Fitting a minibinder to an acidic, alanine-rich protein surface

How does a small protein hold on to a surface that mixes negative charges with small nonpolar side chains? The site on this bacterial antibiotic biosynthesis monooxygenase, formed mostly by helices and loops, poses that problem. Its aspartates and glutamates need polar partners if they are to give up their water, while its alanines offer only methyl groups to lean against.

The target sequence is: MIAIIVDFEAKPGHGADLRDALLAQASNSKTHEPGCRHFDVVANPDNPEQFLLYELYDDAAAVEAHRAADYYARFRETIDPIVARRDFRQWELL

The starting binder, with 66 residues and two helices facing the site, is: QNDFFDVRKPEDAIRLLRALARYLERAYYRYRYLRRQGASEEEALEVYLHALRAVRKILRRYFEDQ

A model of the two together, with the target as the first chain:
Amino acid sequence: MIAIIVDFEAKPGHGADLRDALLAQASNSKTHEPGCRHFDVVANPDNPEQFLLYELYDDAAAVEAHRAADYYARFRETIDPIVARRDFRQWELL
Amino acid sequence: QNDFFDVRKPEDAIRLLRALARYLERAYYRYRYLRRQGASEEEALEVYLHALRAVRKILRRYFEDQ
Repeated sequence: MIAIIVDFEAKPGHGADLRDALLAQASNSKTHEPGCRHFDVVANPDNPEQFLLYELYDDAAAVEAHRAADYYARFRETIDPIVARRDFRQWELL
Repeated sequence: QNDFFDVRKPEDAIRLLRALARYLERAYYRYRYLRRQGASEEEALEVYLHALRAVRKILRRYFEDQ
């Protein structure tokens, strides 16, 4: 399985908008993607602009399908102007 | 490079097609599960058709786009 871990920080004042977009993407992936096994949106209780995503996919095809979704393209367009920092990691779950 | 596959390599092209077939198979099993749980044919079939559209986009990206 492929694990994806993403740290997000919103631009100042945009934490709520980023949170809502991340939750919508999580819901879409869990609902529509047979290869999405897990998708958590985790908030930092000490900083309302910081979030961590923990995602699990069956394999490379599942990750490719996730990125090919129309709602993924809309999600990326929505967050692009409000994200200050994004740190992406892709690891193999043993 | 961010791509999982290089389709100019025969083994990668085969590996990609096998992975996409498995992805569609999982979509089919989710469709069957939803039908057993009482979802309408239309609701359950949309899960499979969503997966099929994703496969089409992936094939276009690897074999048609540069």

Nothing here is measured: the structures are predicted, and every effect on binding reflects how a model judges the interface. Each mutant is built on, and compared with, the best design so far.

Q: What happens when the binder receives Tyr23Trp + Tyr62Asn?

A: Computed binding goes down. Tyr23, on the binder's first helix, lies against the target's Pro34, Ala62 and Ala65, while Tyr62, on the second, touches and hydrogen-bonds to target Glu64. The mutant cannot be placed reliably. Tryptophan may be too bulky or asparagine too short, but the pair does not reveal which.

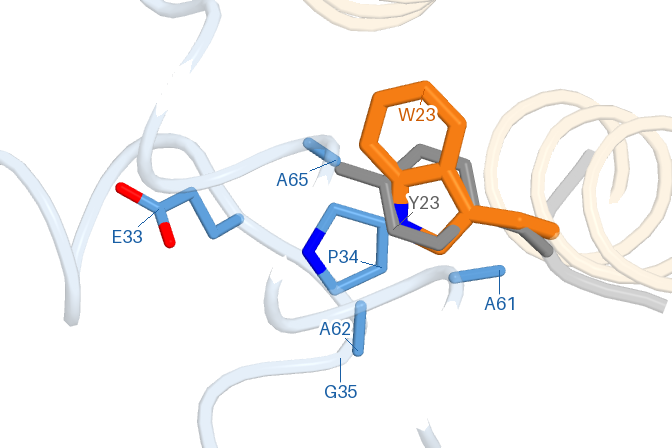
Tyr23Trp near target Pro34, Ala62 and Ala65, with the old side chain in gray, the new one in orange and target residues in blue. Here and below, any dashes link polar atoms that lie close in one sampled model; the text counts only contacts that most of the models share.

Q: What does Tyr23Glu do?

A: It is predicted to be harmful, and the binder's position becomes uncertain. A ring suited to the target's proline and alanines gives way to a carboxylate, which probably makes a poor cover for this nonpolar patch.

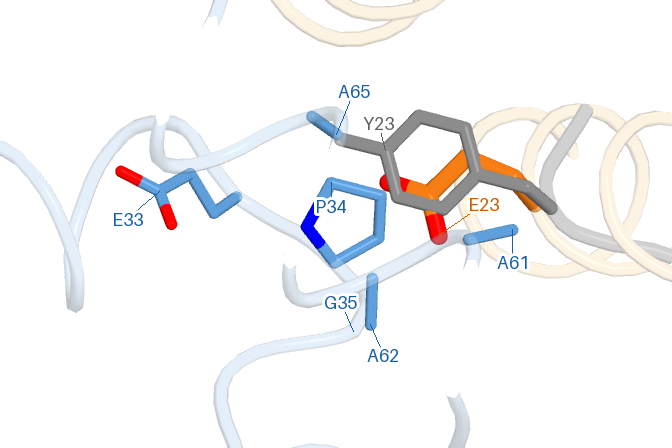
Tyr23Glu beside target Pro34, Ala62 and Ala65.

Q: How does Arg26Ile + Ile58Tyr fare?

A: Predicted affinity is lower. Binder Arg26, on the first helix, forms salt bridges with target Asp58 and Asp59, and binder Ile58, on the second, rests against target Glu64 and Ala65. No dependable arrangement emerges for the mutant. Lost charge pairing and crowding by tyrosine are both plausible causes.

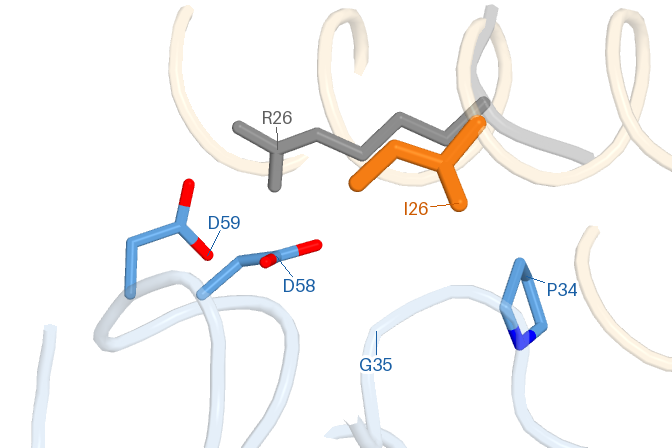
Arg26Ile near target Asp58 and Asp59, with the mutant overlaid on the earlier design's pose.

Q: What is the effect of Arg61Tyr?

A: The change is predicted to be harmless, though it brings no gain and is not kept. Arg61, on the binder's second helix, pairs with target Glu64, whereas tyrosine finds no lasting partner. Binder Arg30 also loses its hydrogen bond to the backbone of target Thr31. Neither interaction appears essential.

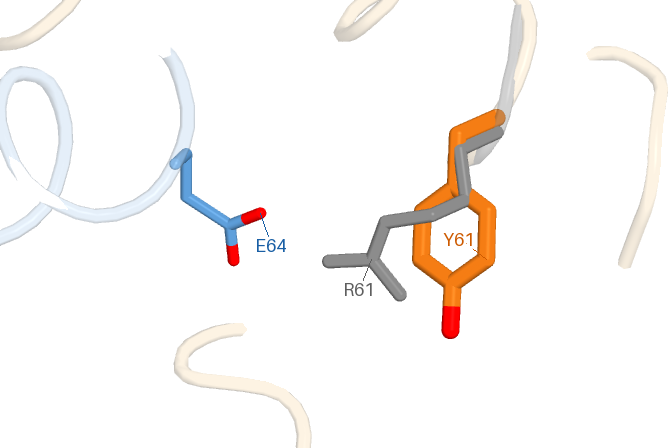
Arg61Tyr beside target Glu64.

Q: What follows from Tyr23Lys + Arg30Trp?

A: Computed binding goes down, and the model cannot settle on a complex. Besides trading the binder's Tyr23 ring for a charge, this mutant removes Arg30, which reaches from the first helix to touch target Pro34 and hydrogen-bond to the backbone of Thr31 and Glu33. Tryptophan has fewer donors to offer, but either change could be responsible.

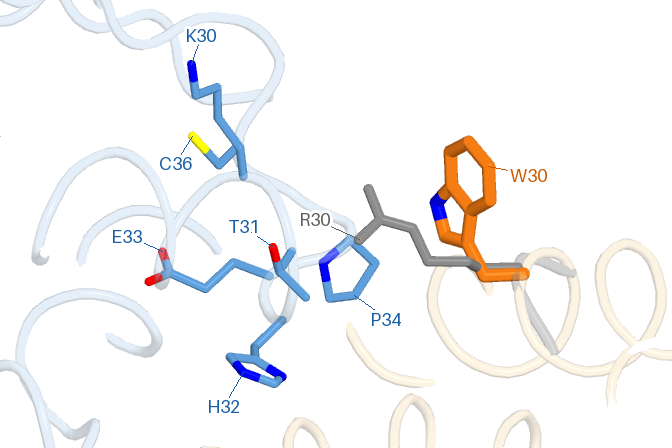
Arg30Trp near target Thr31, Glu33 and Pro34, with the mutant overlaid on the earlier design's pose.

Q: What about Phe4Ile?

A: Predicted affinity is lower. Phe4, in the binder's N-terminal loop, nestles among target Ile2, Ala60, Val63, Glu64 and Gln90. With isoleucine the docking is unreliable. Its branched, shorter side chain may fit badly, so being hydrophobic is apparently not enough.

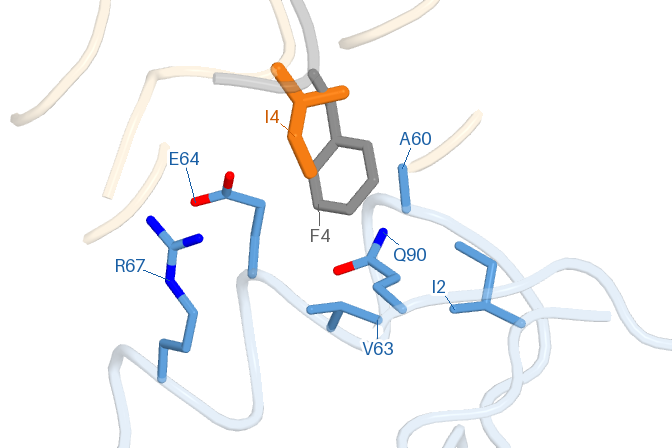
Phe4Ile among target Ile2, Ala60, Val63, Glu64 and Gln90.

Q: How does the binder respond to Arg22Met?

A: Computed binding is about the same, and the change is not kept. Arg22, on the first helix, makes a salt bridge with target Asp59, and methionine has no consistent contact. The bridge may be worth little because water solvates both charges well.

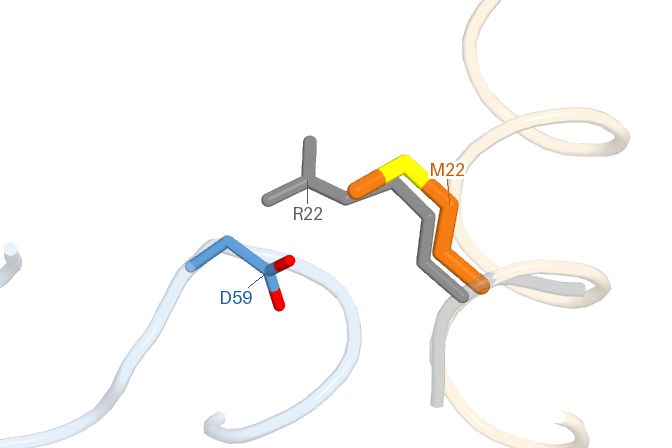
Arg22Met beside target Asp59.

Q: What does Phe4Leu + Arg30Asn do?

A: The pair is predicted to be harmful and yields no trustworthy placement. Leucine reshapes the binder's contact around target Val63, and asparagine may be too short to reach the target backbone that Arg30 holds. Their separate effects are unknown.

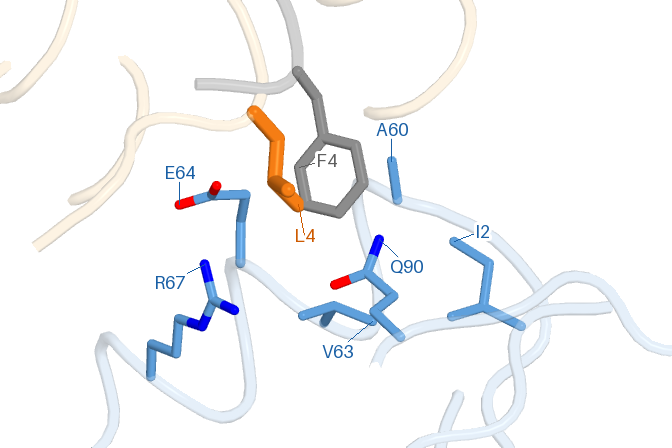
Phe4Leu among target Ile2, Ala60, Val63, Glu64 and Gln90.

Q: What happens with Arg22Lys?

A: Predicted affinity is essentially unchanged, so arginine stays. Lysine keeps the positive charge but only grazes target Asp59. As with methionine, giving up this salt bridge seems to cost little.

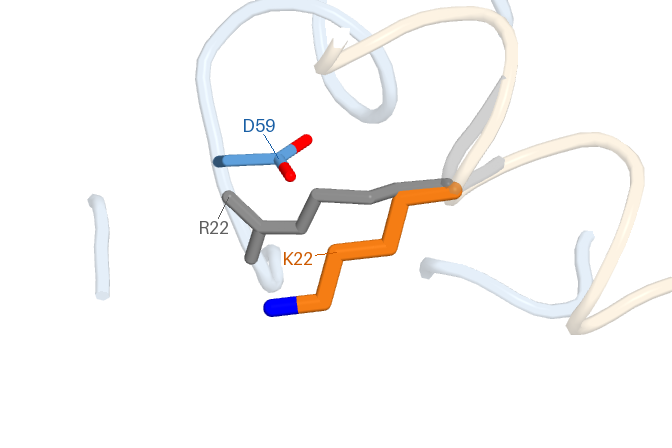
Arg22Lys beside target Asp59.

Q: How does Arg26Lys + Lys57Asn fare?

A: Computed binding goes up, and this mutant becomes the best design so far. Binder Lys26 retains the salt bridge to target Asp58, gives up Asp59 and now leans on Pro34. On the second helix, Asn57 preserves the old lysine's hydrogen bond to the backbone of target Ala68 and meets Asp70 with a hydrogen bond in place of a salt bridge. Binder Arg53 now pairs with Asp70, while Arg22 lets go of Asp59. The shorter side chains may seat better, though neither can take the credit alone.

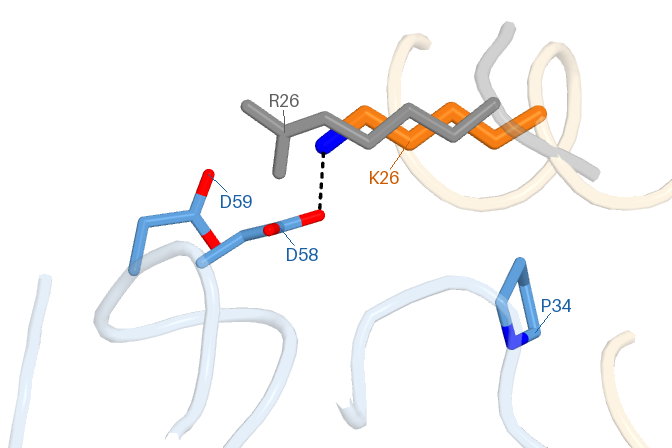
Arg26Lys near target Pro34, Asp58 and Asp59.

Q: What is the effect of Ala54Trp?

A: Predicted affinity is far lower. Ala54, on the binder's second helix, sits directly against target Ala65, and with tryptophan no credible complex is found. Two facing alanines allow a close approach, which a large indole ring probably blocks.

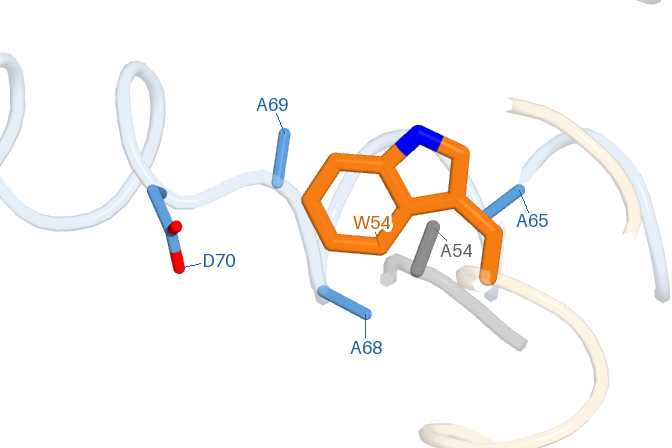
Ala54Trp near target Ala65, Ala68, Ala69 and Asp70.

Q: What about Ile58Val?

A: It is predicted to be helpful and is carried forward. At this stage binder Ile58 touches target Glu64, Ala65 and Ala68, whereas valine touches just Glu64. Elsewhere, binder Tyr23 gains contact with target Gly35, and binder Glu46 hydrogen-bonds to target His32. Removing one carbon may let the whole binder settle more snugly.

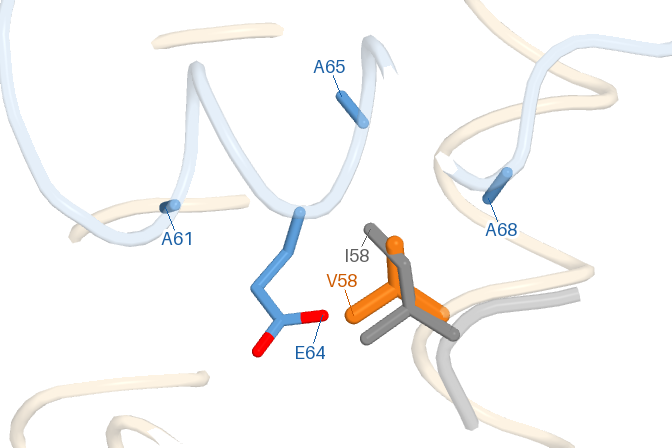
Ile58Val near target Glu64, Ala65 and Ala68.

Q: What follows from Lys26Arg + Val47Thr?

A: Computed binding goes down, so neither change is kept. Binder Arg26 maintains lysine's contacts with target Pro34 and Asp58 but lies near the like charge of target Arg37. On the second helix, Val47 touches target Thr31 and His32; threonine drops Thr31 and hydrogen-bonds to His32, while binder Glu46 loses its own bond to that histidine. Repulsion, poorer nonpolar contact or the exchange of partners could explain the result.

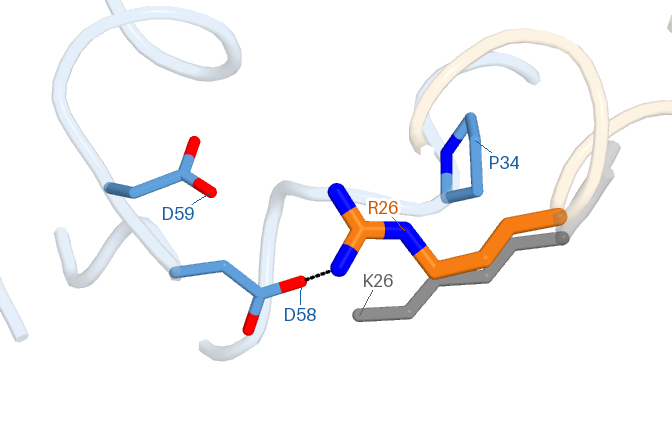
Lys26Arg near target Pro34, Asp58 and Asp59.

Q: What does Phe4Gln + Arg53Gly do?

A: Predicted affinity is higher, making this the best design so far. Binder Gln4 loses phenylalanine's contact with target Ile2 but stays against Ala60, Val63 and Glu64. It adds a hydrogen bond to Gln90, and another through its backbone to Glu64. Nearby, the backbone of binder Asn2 bonds to target Arg67, and binder Phe5 extends onto target Ala61 and Glu64. Gly53 gives up the salt bridge to target Asp70. A better anchored N-terminal loop is a likely explanation, although the two changes are not tested apart.

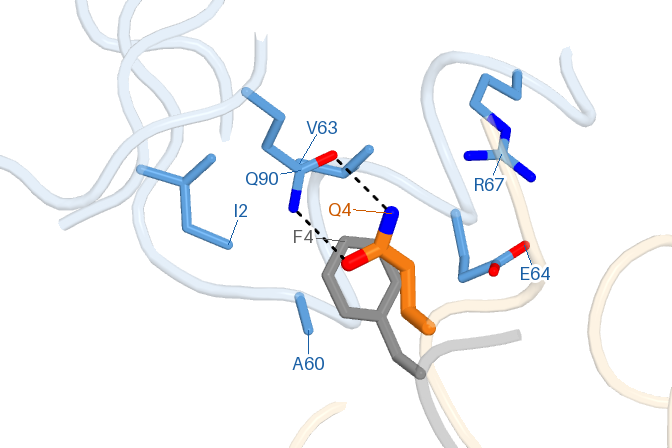
Phe4Gln among target Ala60, Val63, Glu64, Arg67 and Gln90.

Q: How does the binder respond to Phe5Ala?

A: Computed binding goes down sharply. The Phe5 ring covers target Ala60, Ala61 and Glu64, and alanine holds on to none of them. Binder Asn2 also loses target Arg67, Gln4 leaves target Ala60, and binder Asp3 moves away from the like charge of Glu64. The ring seems to keep the whole loop in place.

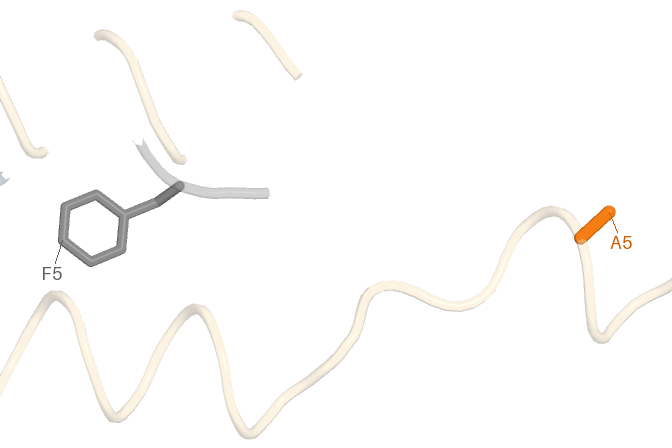
Phe5Ala with the earlier binder overlaid on the new pose, where no target residue is near enough to be drawn.

Q: What happens with Phe5Ile + Glu46Asp?

A: The pair is predicted to be very harmful. Binder Ile5 merely brushes target Glu64, and the loop loses the same neighboring contacts as with alanine. The shorter Asp46 hardly reaches target His32, so that hydrogen bond goes too. The resemblance to Phe5Ala points toward the missing ring, but aspartate may contribute.

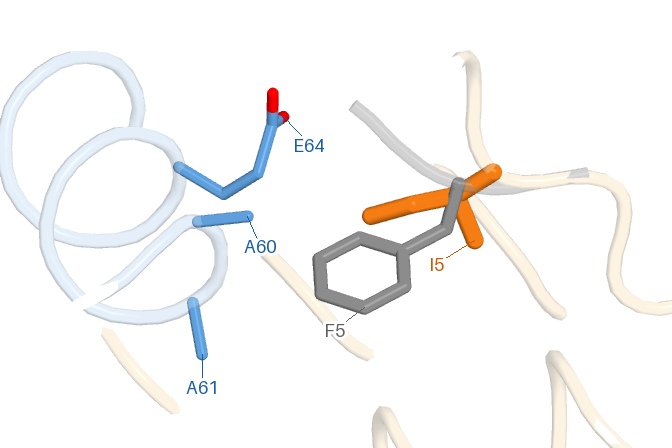
Phe5Ile near target Ala60, Ala61 and Glu64.

Q: What is the effect of Ala19Tyr?

A: Predicted affinity is lower, and alanine stays. Ala19, on the binder's first helix, only skims target Asp59 and Ala61. Tyrosine lies against both, and binder Leu20 also meets Ala61. These added contacts do not explain the decline.

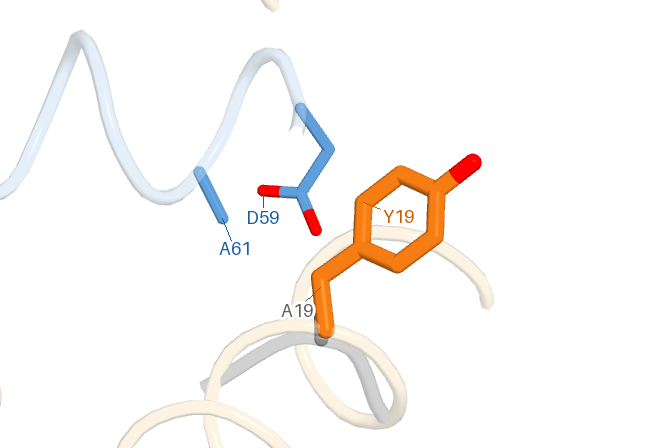
Ala19Tyr near target Asp59 and Ala61.

The best design overall carries Phe4Gln + Arg26Lys + Arg53Gly + Lys57Asn + Ile58Val. Its interface is modelled with confidence, and its predicted affinity is far higher than that of the starting binder.

Its sequence is: QNDQFDVRKPEDAIRLLRALARYLEKAYYRYRYLRRQGASEEEALEVYLHALGAVRNVLRRYFEDQ

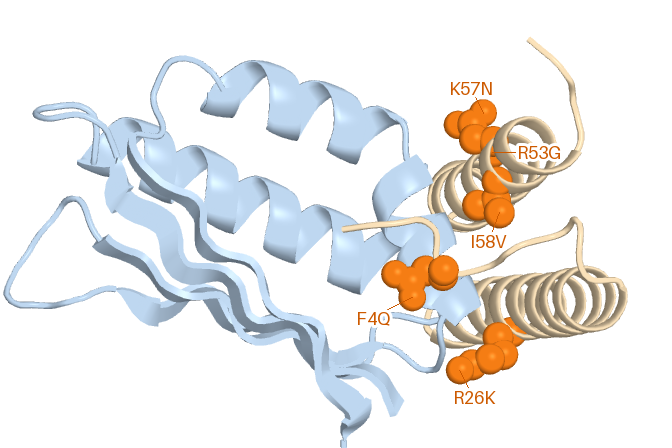
The whole final complex, with the target in pale blue, the binder in pale orange and the side chains that differ from the start as orange spheres.

For this target, the predictions favor a close fit over sheer bulk. The binder's Phe5 ring should cover target Ala60 and Ala61, and its Tyr23 should lie across target Pro34, Ala62 and Ala65. Facing the target's Glu64 and Ala65, binder positions 54 and 58 do best with small nonpolar residues, alanine and valine.

Around these contacts, the favored design places polar groups within reach of specific partners: binder Gln4 with target Gln90, Lys26 with Asp58, Arg30 with the backbone around Thr31, Glu46 with His32, and Asn57 with Ala68 and Asp70. These positions are varied to these residues, or away from them, only in paired changes, so their individual worth is less certain. The salt bridges from binder positions 22 and 61 each appear dispensable. The predictions argue against losing the ring at binder position 5, putting isoleucine at 4 or an acid at 23, and adding large aromatic side chains at 19 or 54.